# Mutating a minibinder against a bacterial HNH endonuclease

The target is a bacterial HNH endonuclease: MERVYLSRKLRDLVAERANHACEYCKINEQDTALSCAIDHIISLKHGGSNEADNLAYACVFCNRYKGSDIGSIIWETKDFVRFYHPRWDVWEEHFQFQQTQIKPLTPIGNVTAKILCFNEPNRILERQYLLGE

The starting binder is: DFDPEDEYEYNDFESLLIQFAKKFNLEGHKDELEREFEKEFKRFKKNNDDYDELELFDFFMSFLLKFLRKVRKR

This is the structural model for those sequences.
Amino acid sequence: MERVYLSRKLRDLVAERANHACEYCKINEQDTALSCAIDHIISLKHGGSNEADNLAYACVFCNRYKGSDIGSIIWETKDFVRFYHPRWDVWEEHFQFQQTQIKPLTPIGNVTAKILCFNEPNRILERQYLLGE
Amino acid sequence: DFDPEDEYEYNDFESLLIQFAKKFNLEGHKDELEREFEKEFKRFKKNNDDYDELELFDFFMSFLLKFLRKVRKR
């Protein structure tokens, strides 16, 4: 009988499905200082399930900064906008790599990059070849 | 050293330092890693009376990245 929350099989499925890369910022796990974690895309706090279609592989930075949040406010318009969803969305529609920076392209991309801190100094440092080699 | 076992923060750091050292083949630097972490964490606590979980996380990740860069330049 599998555990109620996250079985070993489910954890392995999520990691393999992601090709062992963060599904938010796309850094390969080999290049991260610490191993990736399993993220509830819609947090349990907001009613998200423990099923594979609500799970993502995430680096420690993305997982920690996202926490239980599911979106944020664009203050110019006062609109609430949900985060990028690895199971629903196409990454290239919302983000573009510019060397070690990740440029958001849409409102979803903007709130995601801001709250998950895609471009803070530690993130840039981790993406530079200082850690990947 | 009878730190409470229910303090996941302390256990998380020790476990994470072991994971980091193993990942980068730094087991031979484990004593240095632990000694430097204790030193920098003590300094961090001294300078930051009211840190939150994200500030602590940022400190820890910055420490790991700086340590890795230092040992790779050797």
């Amino acid at each position: 009988m599998e555990r109620v929350y996250l079985s070993r099989k489910l954890r392995d499925l999520v990691a393999e499905r992601a090709n062992h890369a963060c599904e938010y910022c796309k850094i390969n796990e080999q290049d991260t200082a610490l191993s990736c974690a399993i993220d509830h895309i819609i947090s349990l706090k907001h009613g998200g399930s423990n099923e594979a279609d609500n799970l993502a592989y995430a680096c420690v930075f993305c997982n920690r900064y996202k926490g239980s949040d599911i979106g944020s406010i664009i203050w110019e318009t006062k609109d609430f906008v949900r985060f990028y969803h690895p199971r629903w969305d196409v990454w290239e529609e919302h983000f573009q790599f510019q060397q070690t920076q990740i440029k958001p392209l849409t409102p979803i991309g903007n709130v995601t990059a801001k709250i998950l801190c895609f471009n803070e100094p530690n993130r840039i440092l981790e993406r530079q070849y200082l850690l990947g080699e | 050293d009878f730190d409470p076992e229910d303090e996941y923060e302390y256990n998380d750091f020790e476990s994470l330092l072991i994971q980091f050292a193993k990942k980068f083949n730094l087991e031979g630097h484990k004593d240095e890693l632990e000694r430097e972490f204790e030193k920098e964490f003590k300094r961090f606590k001294k300078n930051n009376d009211d840190y939150d979980e994200l500030e602590l996380f940022d400190f820890f990740m910055s420490f790991l990245l700086k340590f890795l860069r230092k040992v790779r330049k050797r």

All structures and binding outcomes described here come from computation, not measurement.

## Contacts with the target's Thr32 to Ser35 loop

The first design puts alanine in place of Leu64, a residue on binder helix 3 that rests against the target's Ala33 and Leu34. This is predicted to diminish binding greatly, so the starting sequence remains the reference, meaning the best design so far. The mutant has no reliably modelled pose. Alanine is probably too short to cover this nonpolar part of the loop.

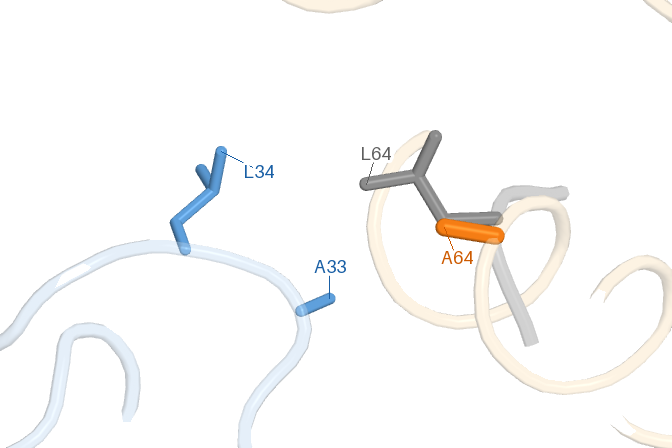
Alanine in place of Leu64 near target Ala33 and Leu34, with the old side chain in gray, the new one in orange and target residues in blue. Here and below, any dashes link polar atoms that lie close in one sampled model; a bond that most other predictions lack is treated as absent in the text.

Next comes glutamate in place of Lys23, on binder helix 1. The lysine hydrogen bonds to the backbone of target Glu29 and Thr32 and to the Thr32 side chain, and lies against Gln30. Predicted binding is far weaker, and no trustworthy pose emerges. Backbone carbonyls need a hydrogen bond donor, so a likely explanation is that glutamate cannot take over the lysine's job. It may also be repelled by target Glu29.

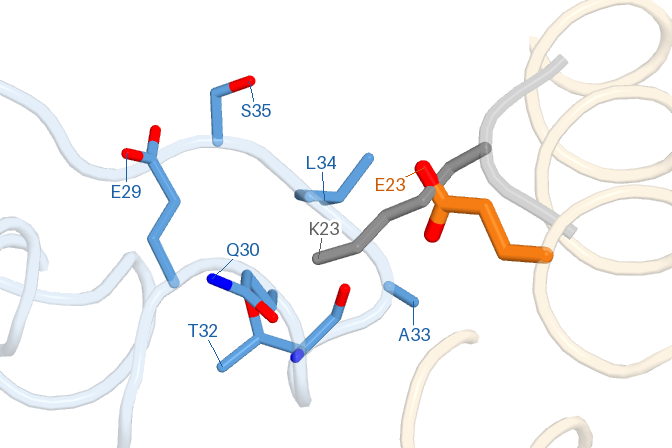
Glutamate in place of Lys23, with target Glu29, Gln30 and Thr32 through Ser35.

## The patch around target Tyr65 and the neighboring loop

Another design changes binder helix 3, with glutamine in place of Phe57 and methionine in place of Phe60. Phe57 nestles among the target's Val60, Phe61, Arg64 and Tyr65, while Phe60 only grazes target Leu34. The pair is predicted to bind much worse, and the binder cannot be placed with confidence. Trading the well-packed Phe57 ring for a polar amide is the natural suspect, although the two mutations are not separated.

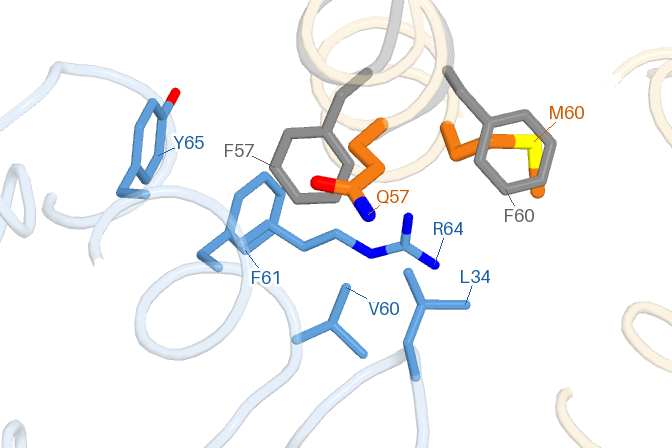
Glutamine in place of Phe57 and methionine in place of Phe60, with target Leu34, Val60, Phe61, Arg64 and Tyr65.

Phenylalanine in place of Leu16 comes together with lysine in place of Glu53. Leu16, on helix 1, touches target Leu34, and Glu53, on helix 3, holds target Arg64 through a salt bridge and a hydrogen bond from its own backbone. The predicted effect is strongly negative, with no dependable pose to inspect. The ring could crowd the loop, the reversed charge could repel the arginine, or both.

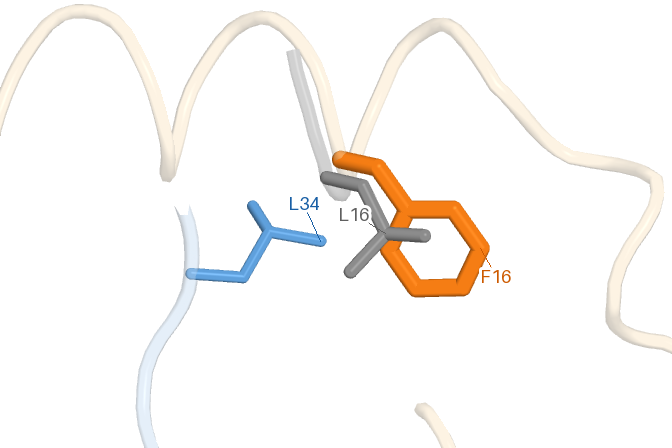
Phenylalanine in place of Leu16 beside target Leu34, with the variant laid onto the reference pose.

Now take tryptophan in place of Phe57, with valine in place of Arg72. Phe57 sits in the target's Val60, Phe61, Arg64 and Tyr65 patch, while Arg72, at the end of helix 3, just brushes target Tyr129 and Glu133. This design is predicted to bind worse and is dropped. Tryptophan keeps the patch except for Val60, and valine makes no lasting contact. The binder shifts: its Asp58 leaves target Tyr65 for Asn122, its Met61 leaves target Leu34 for Asn122 and Arg123, and its Phe20 comes off target Ala33. The larger ring may be levering the binder out of position, though the valine could contribute.

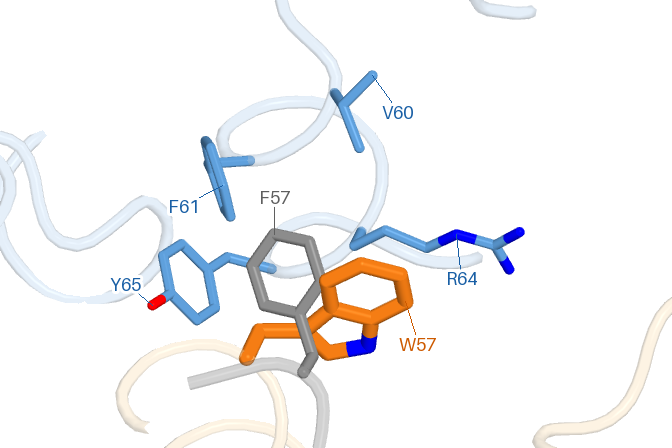
Tryptophan in place of Phe57, among target Val60, Phe61, Arg64 and Tyr65.

Methionine in place of Leu64 again alters the binder's contact with target Ala33 and Leu34. Predicted binding drops sharply, and the pose is too uncertain to read. Since methionine is nonpolar and about the same size, the site probably depends on leucine's branched shape as well as its greasiness.

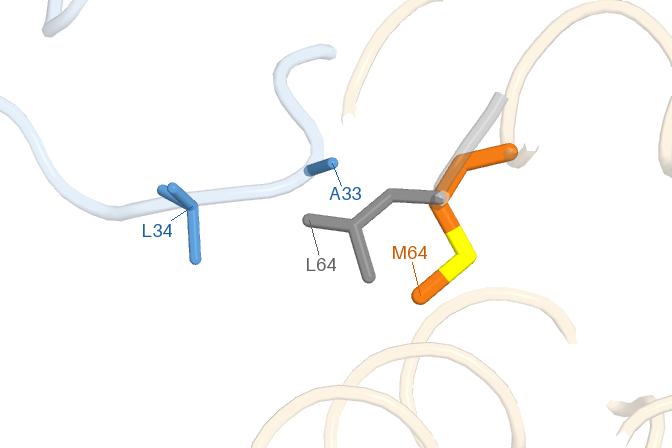
Methionine in place of Leu64, next to target Ala33 and Leu34.

## Helix 3 along target Asn122 to Tyr129

The next design has asparagine in place of Phe60 and methionine in place of Leu65. Phe60 has only a glancing contact with target Leu34, whereas Leu65 lies against target Asn122, Leu125 and Glu126. Together they are predicted to diminish binding severely. The asparagine has no stable target partner, and the methionine keeps Leu125 and Glu126 but not Asn122. Binder Leu64 also loses target Leu34. New contacts from binder Tyr10, Gln19 and Ser62 apparently do not compensate. Phe60 may support its neighbors within the binder, or Leu65 may simply fit better than methionine.

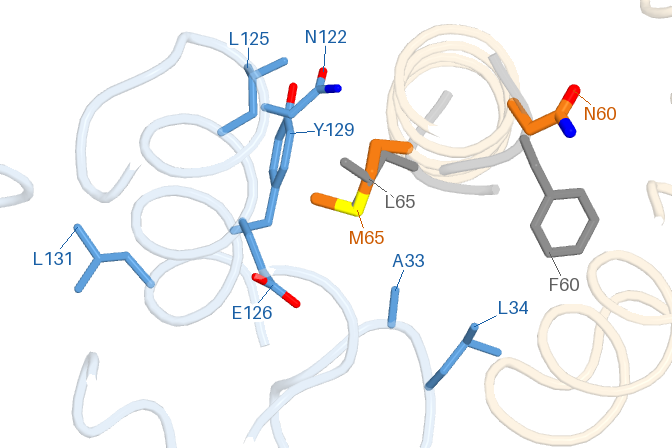
Methionine in place of Leu65 and asparagine in place of Phe60, with target residues including Leu34, Asn122, Leu125 and Glu126.

Serine in place of Asp58 changes a helix 3 residue that hydrogen bonds to target Tyr65. The result is much weaker predicted binding. Serine bonds to target Asn122 instead, through both side chain and backbone. This suggests that a carboxylate paired with the tyrosine hydroxyl is worth more than those neutral bonds.

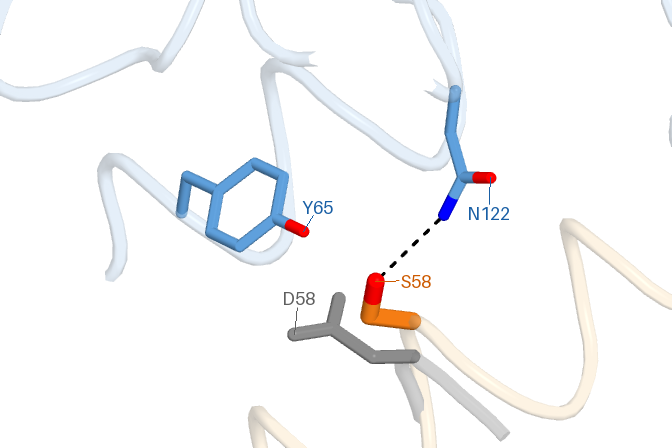
Serine in place of Asp58, with target Tyr65 and Asn122.

Histidine in place of Leu54 is paired with leucine in place of Arg69. Leu54 leans on target Tyr65, and Arg69 hardly reaches target Leu125. The predicted effect is negative, leaving the starting sequence as the reference. The new leucine settles against target Leu125 and Tyr129, and binder Arg72 gains a hydrogen bond to the Tyr129 backbone, but the histidine only skims target Arg64 and Tyr65. Lost packing on Tyr65 plausibly outweighs the gains.

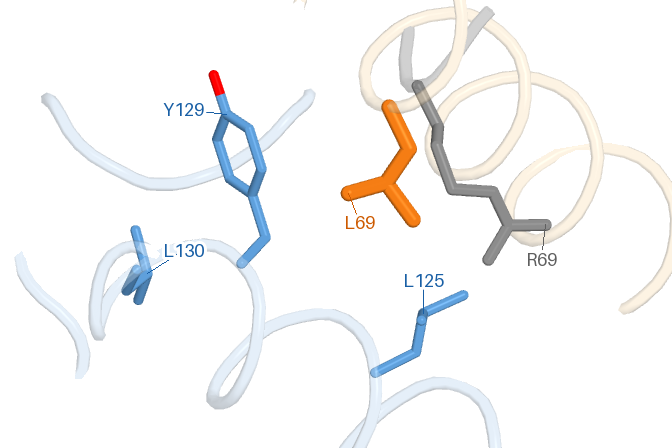
Leucine in place of Arg69, with target Leu125, Tyr129 and Leu130.

## The edges of the interface

One design combines glutamate in place of Gln19 with glycine in place of Ser62. Gln19, on helix 1, hydrogen bonds to the backbone of target Ser35, and Ser62, on helix 3, lightly touches target Asn122. This is predicted to boost binding, and it becomes the reference, with both mutations carried forward. Glu19 keeps the backbone bond and adds packing on target Leu34, which binder Leu16 gives up. Gly62 remains marginal. A carboxylate may accept a backbone hydrogen bond better than an amide does, but neither mutation is tested alone.

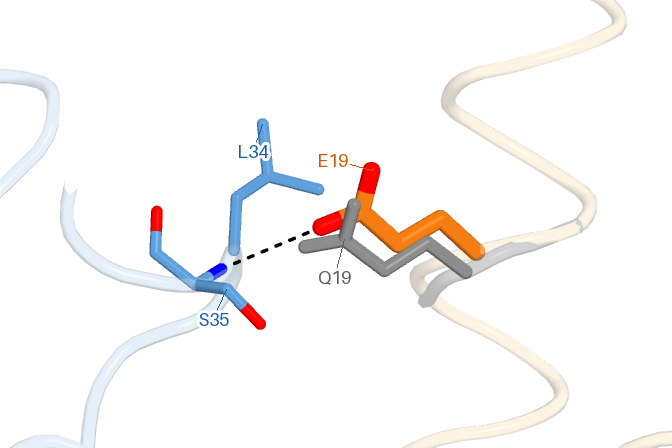
Glutamate in place of Gln19, beside target Leu34 and Ser35.

Arginine in place of Lys46 alters a helix 2 position with no persistent target contact. Predicted binding is essentially unchanged, so the lysine stays. Arginine finds no partner either, as one might expect of a like-charged swap away from the target.

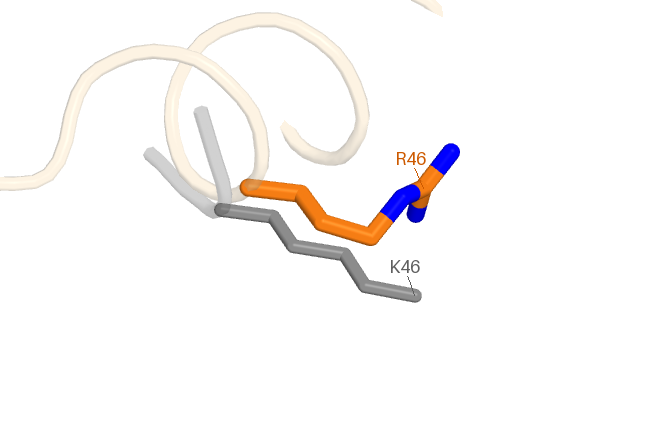
Arginine in place of Lys46, with no target residue near enough to draw.

## Helix 3 facing target Arg64 and Tyr65

Glutamate in place of Asp1 accompanies serine in place of Phe57. Asp1, at the binder's tip, has no regular target contact, while Phe57 spans target Val60, Phe61, Arg64 and Tyr65. The design is predicted to bind far worse. Glu1 stays unengaged, and serine scarcely meets Arg64. The pose moves, taking binder Phe20 off target Ala33 and ending binder Asp58's packing on Tyr65. Alongside the glutamine and tryptophan results, this points to a site suited to phenylalanine, though each of these designs carries a second mutation.

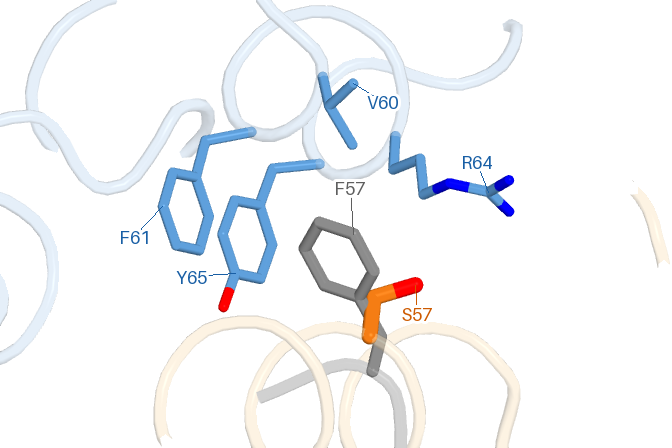
Serine in place of Phe57, with target Val60, Phe61, Arg64 and Tyr65.

Next, lysine in place of Leu54 joins serine in place of Asp58. In the reference, Leu54 touches target Arg64 and Tyr65. Asp58 rests on and hydrogen bonds to Tyr65, while its backbone bonds to target Asn122. Predicted binding is weaker, and the pair is not kept. Lysine still lies against Tyr65, but serine again bonds only to Asn122, and binder Lys23 loses target Gln30. The missing hydrogen bond to tyrosine is a likely cost.

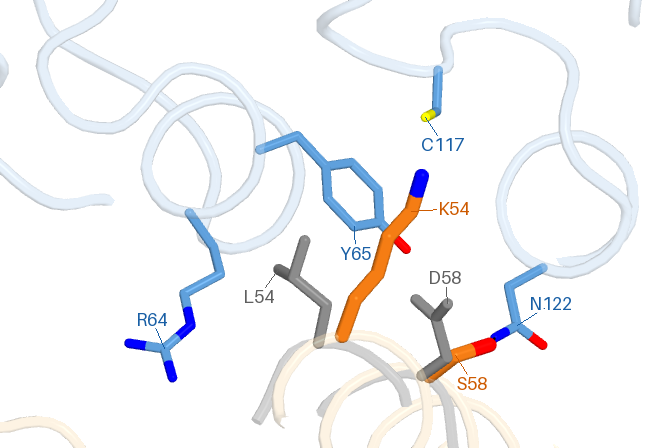
Serine in place of Asp58 and lysine in place of Leu54, with target Arg64, Tyr65, Cys117 and Asn122.

Lysine in place of Leu54 is then combined with aspartate in place of Glu53. Leu54 contacts target Arg64 and Tyr65, and Glu53 forms a salt bridge with Arg64. The predicted effect is positive, and both mutations enter the reference. The shorter Asp53 barely reaches Arg64, but Lys54 lies along Tyr65 and forms a salt bridge with target Glu120. Binder Lys66 picks up target Leu125, while binder Leu68 loses target Tyr129. Binder Asp58 stops packing on Tyr65, keeps its hydrogen bond, and sits near the like-charged Glu120. Lysine plausibly suits this spot because its carbon chain covers the ring while its amine offsets the nearby acids, though Asp53's share is unknown.

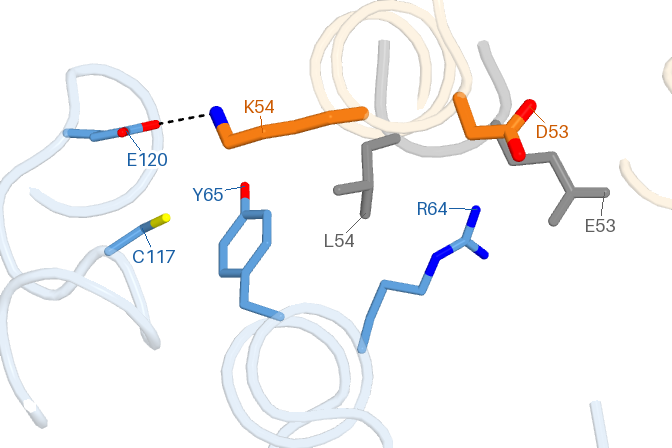
Lysine in place of Leu54 and aspartate in place of Glu53, with target Arg64, Tyr65, Cys117 and Glu120.

On this background comes serine in place of Asp58, with methionine in place of Arg69. Asp58 bonds to target Tyr65 and Asn122 close to the negative charge of Glu120, and Arg69 rests on target Tyr129. The combination is predicted to diminish binding. Methionine covers target Leu125 and Tyr129, and serine bonds to Asn122, but the Tyr65 hydrogen bond and binder Lys54's salt bridge both disappear. Relieving the charge repulsion seems not to repay those losses.

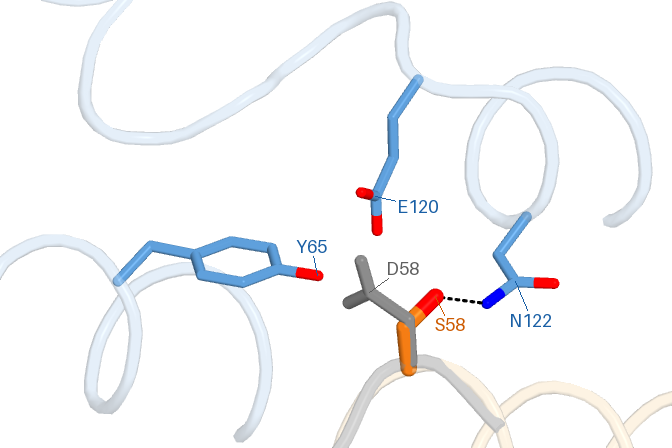
Serine in place of Asp58, with target Tyr65, Glu120 and Asn122.

## The side chains around target Ala33

On binder helix 1, tryptophan in place of Phe20 comes with glutamine in place of Phe24. Both original rings press against target Ala33. Predicted binding is much weaker. Each new side chain hydrogen bonds to the Ala33 backbone, but the binder moves: its Glu19 leaves target Leu34, and its Lys23 loses the backbone of target Glu29 and Thr32. The new bonds probably come at the price of the lysine's hold on the loop.

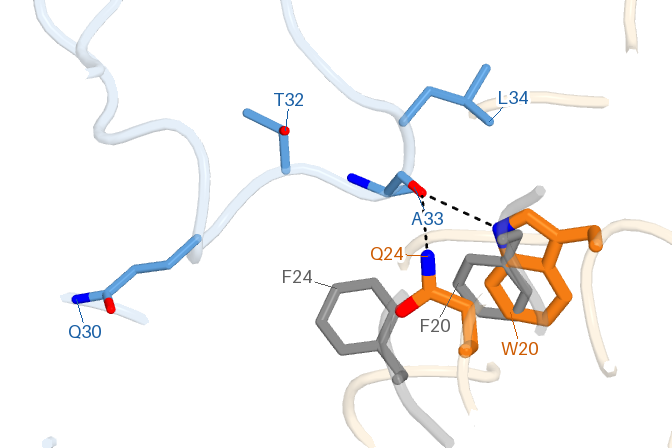
Glutamine in place of Phe24 and tryptophan in place of Phe20, with target Gln30, Thr32, Ala33 and Leu34.

Histidine in place of Phe24 changes just one of those rings on target Ala33. This design is predicted to bind better and takes over as the reference. His24 retains the packing and adds hydrogen bonds to the backbone of target Thr32 and Ala33. Binder Lys23 gives up the Thr32 side chain but keeps its backbone bonds, and binder Arg69 gains target Leu125. Histidine likely works because it remains a flat ring while offering polar nitrogens to an exposed backbone.

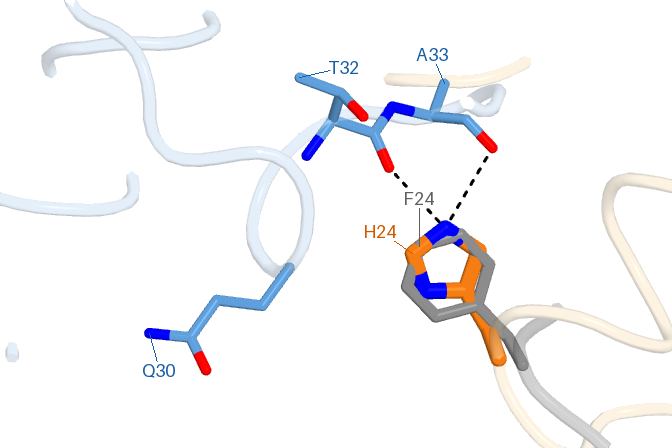
Histidine in place of Phe24, with target Gln30, Thr32 and Ala33.

Tryptophan in place of Leu64 is combined with isoleucine in place of Arg72. Leu64 covers target Ala33 and Leu34, and Arg72 now lies against target Tyr129 and hydrogen bonds to it. The predicted effect is heavily negative, so neither is kept. Tryptophan only brushes Ala33, isoleucine has no stable contact, and binder Lys66 loses target Leu125. A poor fit at position 64 would agree with the alanine and methionine results, though losing the arginine may matter too.

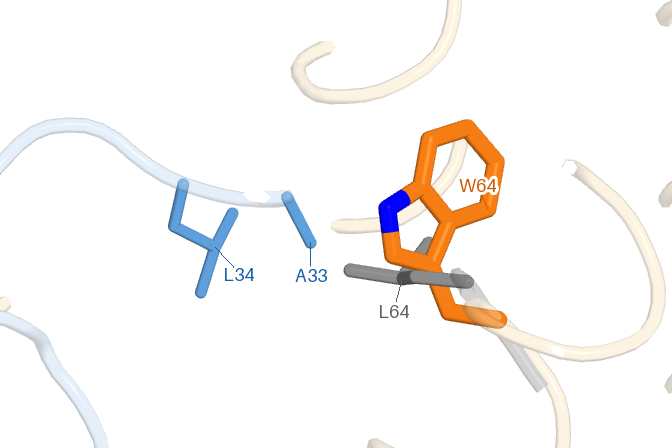
Tryptophan in place of Leu64, beside target Ala33 and Leu34.

## The interface as a whole

The best design overall is: DFDPEDEYEYNDFESLLIEFAKKHNLEGHKDELEREFEKEFKRFKKNNDDYDDKELFDFFMGFLLKFLRKVRKR

It carries glutamate in place of Gln19, histidine in place of Phe24, aspartate in place of Glu53, lysine in place of Leu54 and glycine in place of Ser62. It is predicted to bind far better than the starting sequence, and its interface is modelled with confidence.

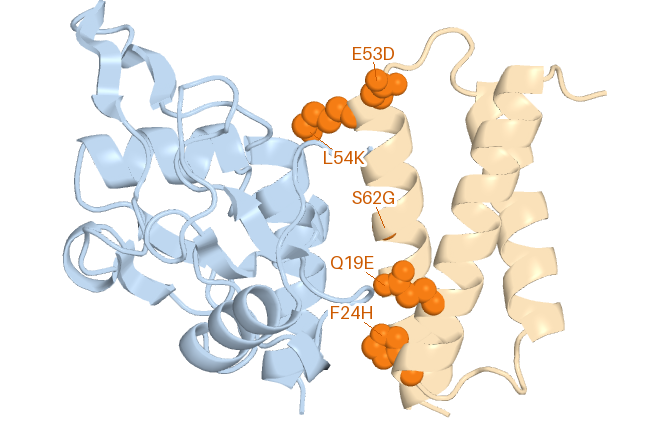
The whole final complex, with the target in pale blue, the binder in pale orange and side chains that differ from the start as orange spheres.

The predictions favor a closely fitted nonpolar face on binder helix 3. That means phenylalanine at 57 against target Val60, Phe61, Arg64 and Tyr65, leucine at 64 against target Ala33 and Leu34, and leucine at 65 against the target helix around Leu125. Binder Met61, never mutated, sits between target Leu34 and Phe61.

Around that core, they favor polar groups with specific partners. On helix 1, these are lysine at 23 and histidine at 24 for the target's backbone, with Glu19 and Phe20 lying against the loop. On helix 3, they are aspartate at 58 for target Tyr65 and lysine at 54 for target Tyr65 and Glu120. The evidence is most direct for binder positions 23, 24, 58 and 64, which are each mutated alone.

The predictions argue against resizing or reshaping binder Phe57 and Leu64, reversing the charge of Lys23, or shortening Asp58 to serine. They also disfavor new contacts that cost the binder its hold on the target's Tyr65 or its Thr32 to Ser35 loop.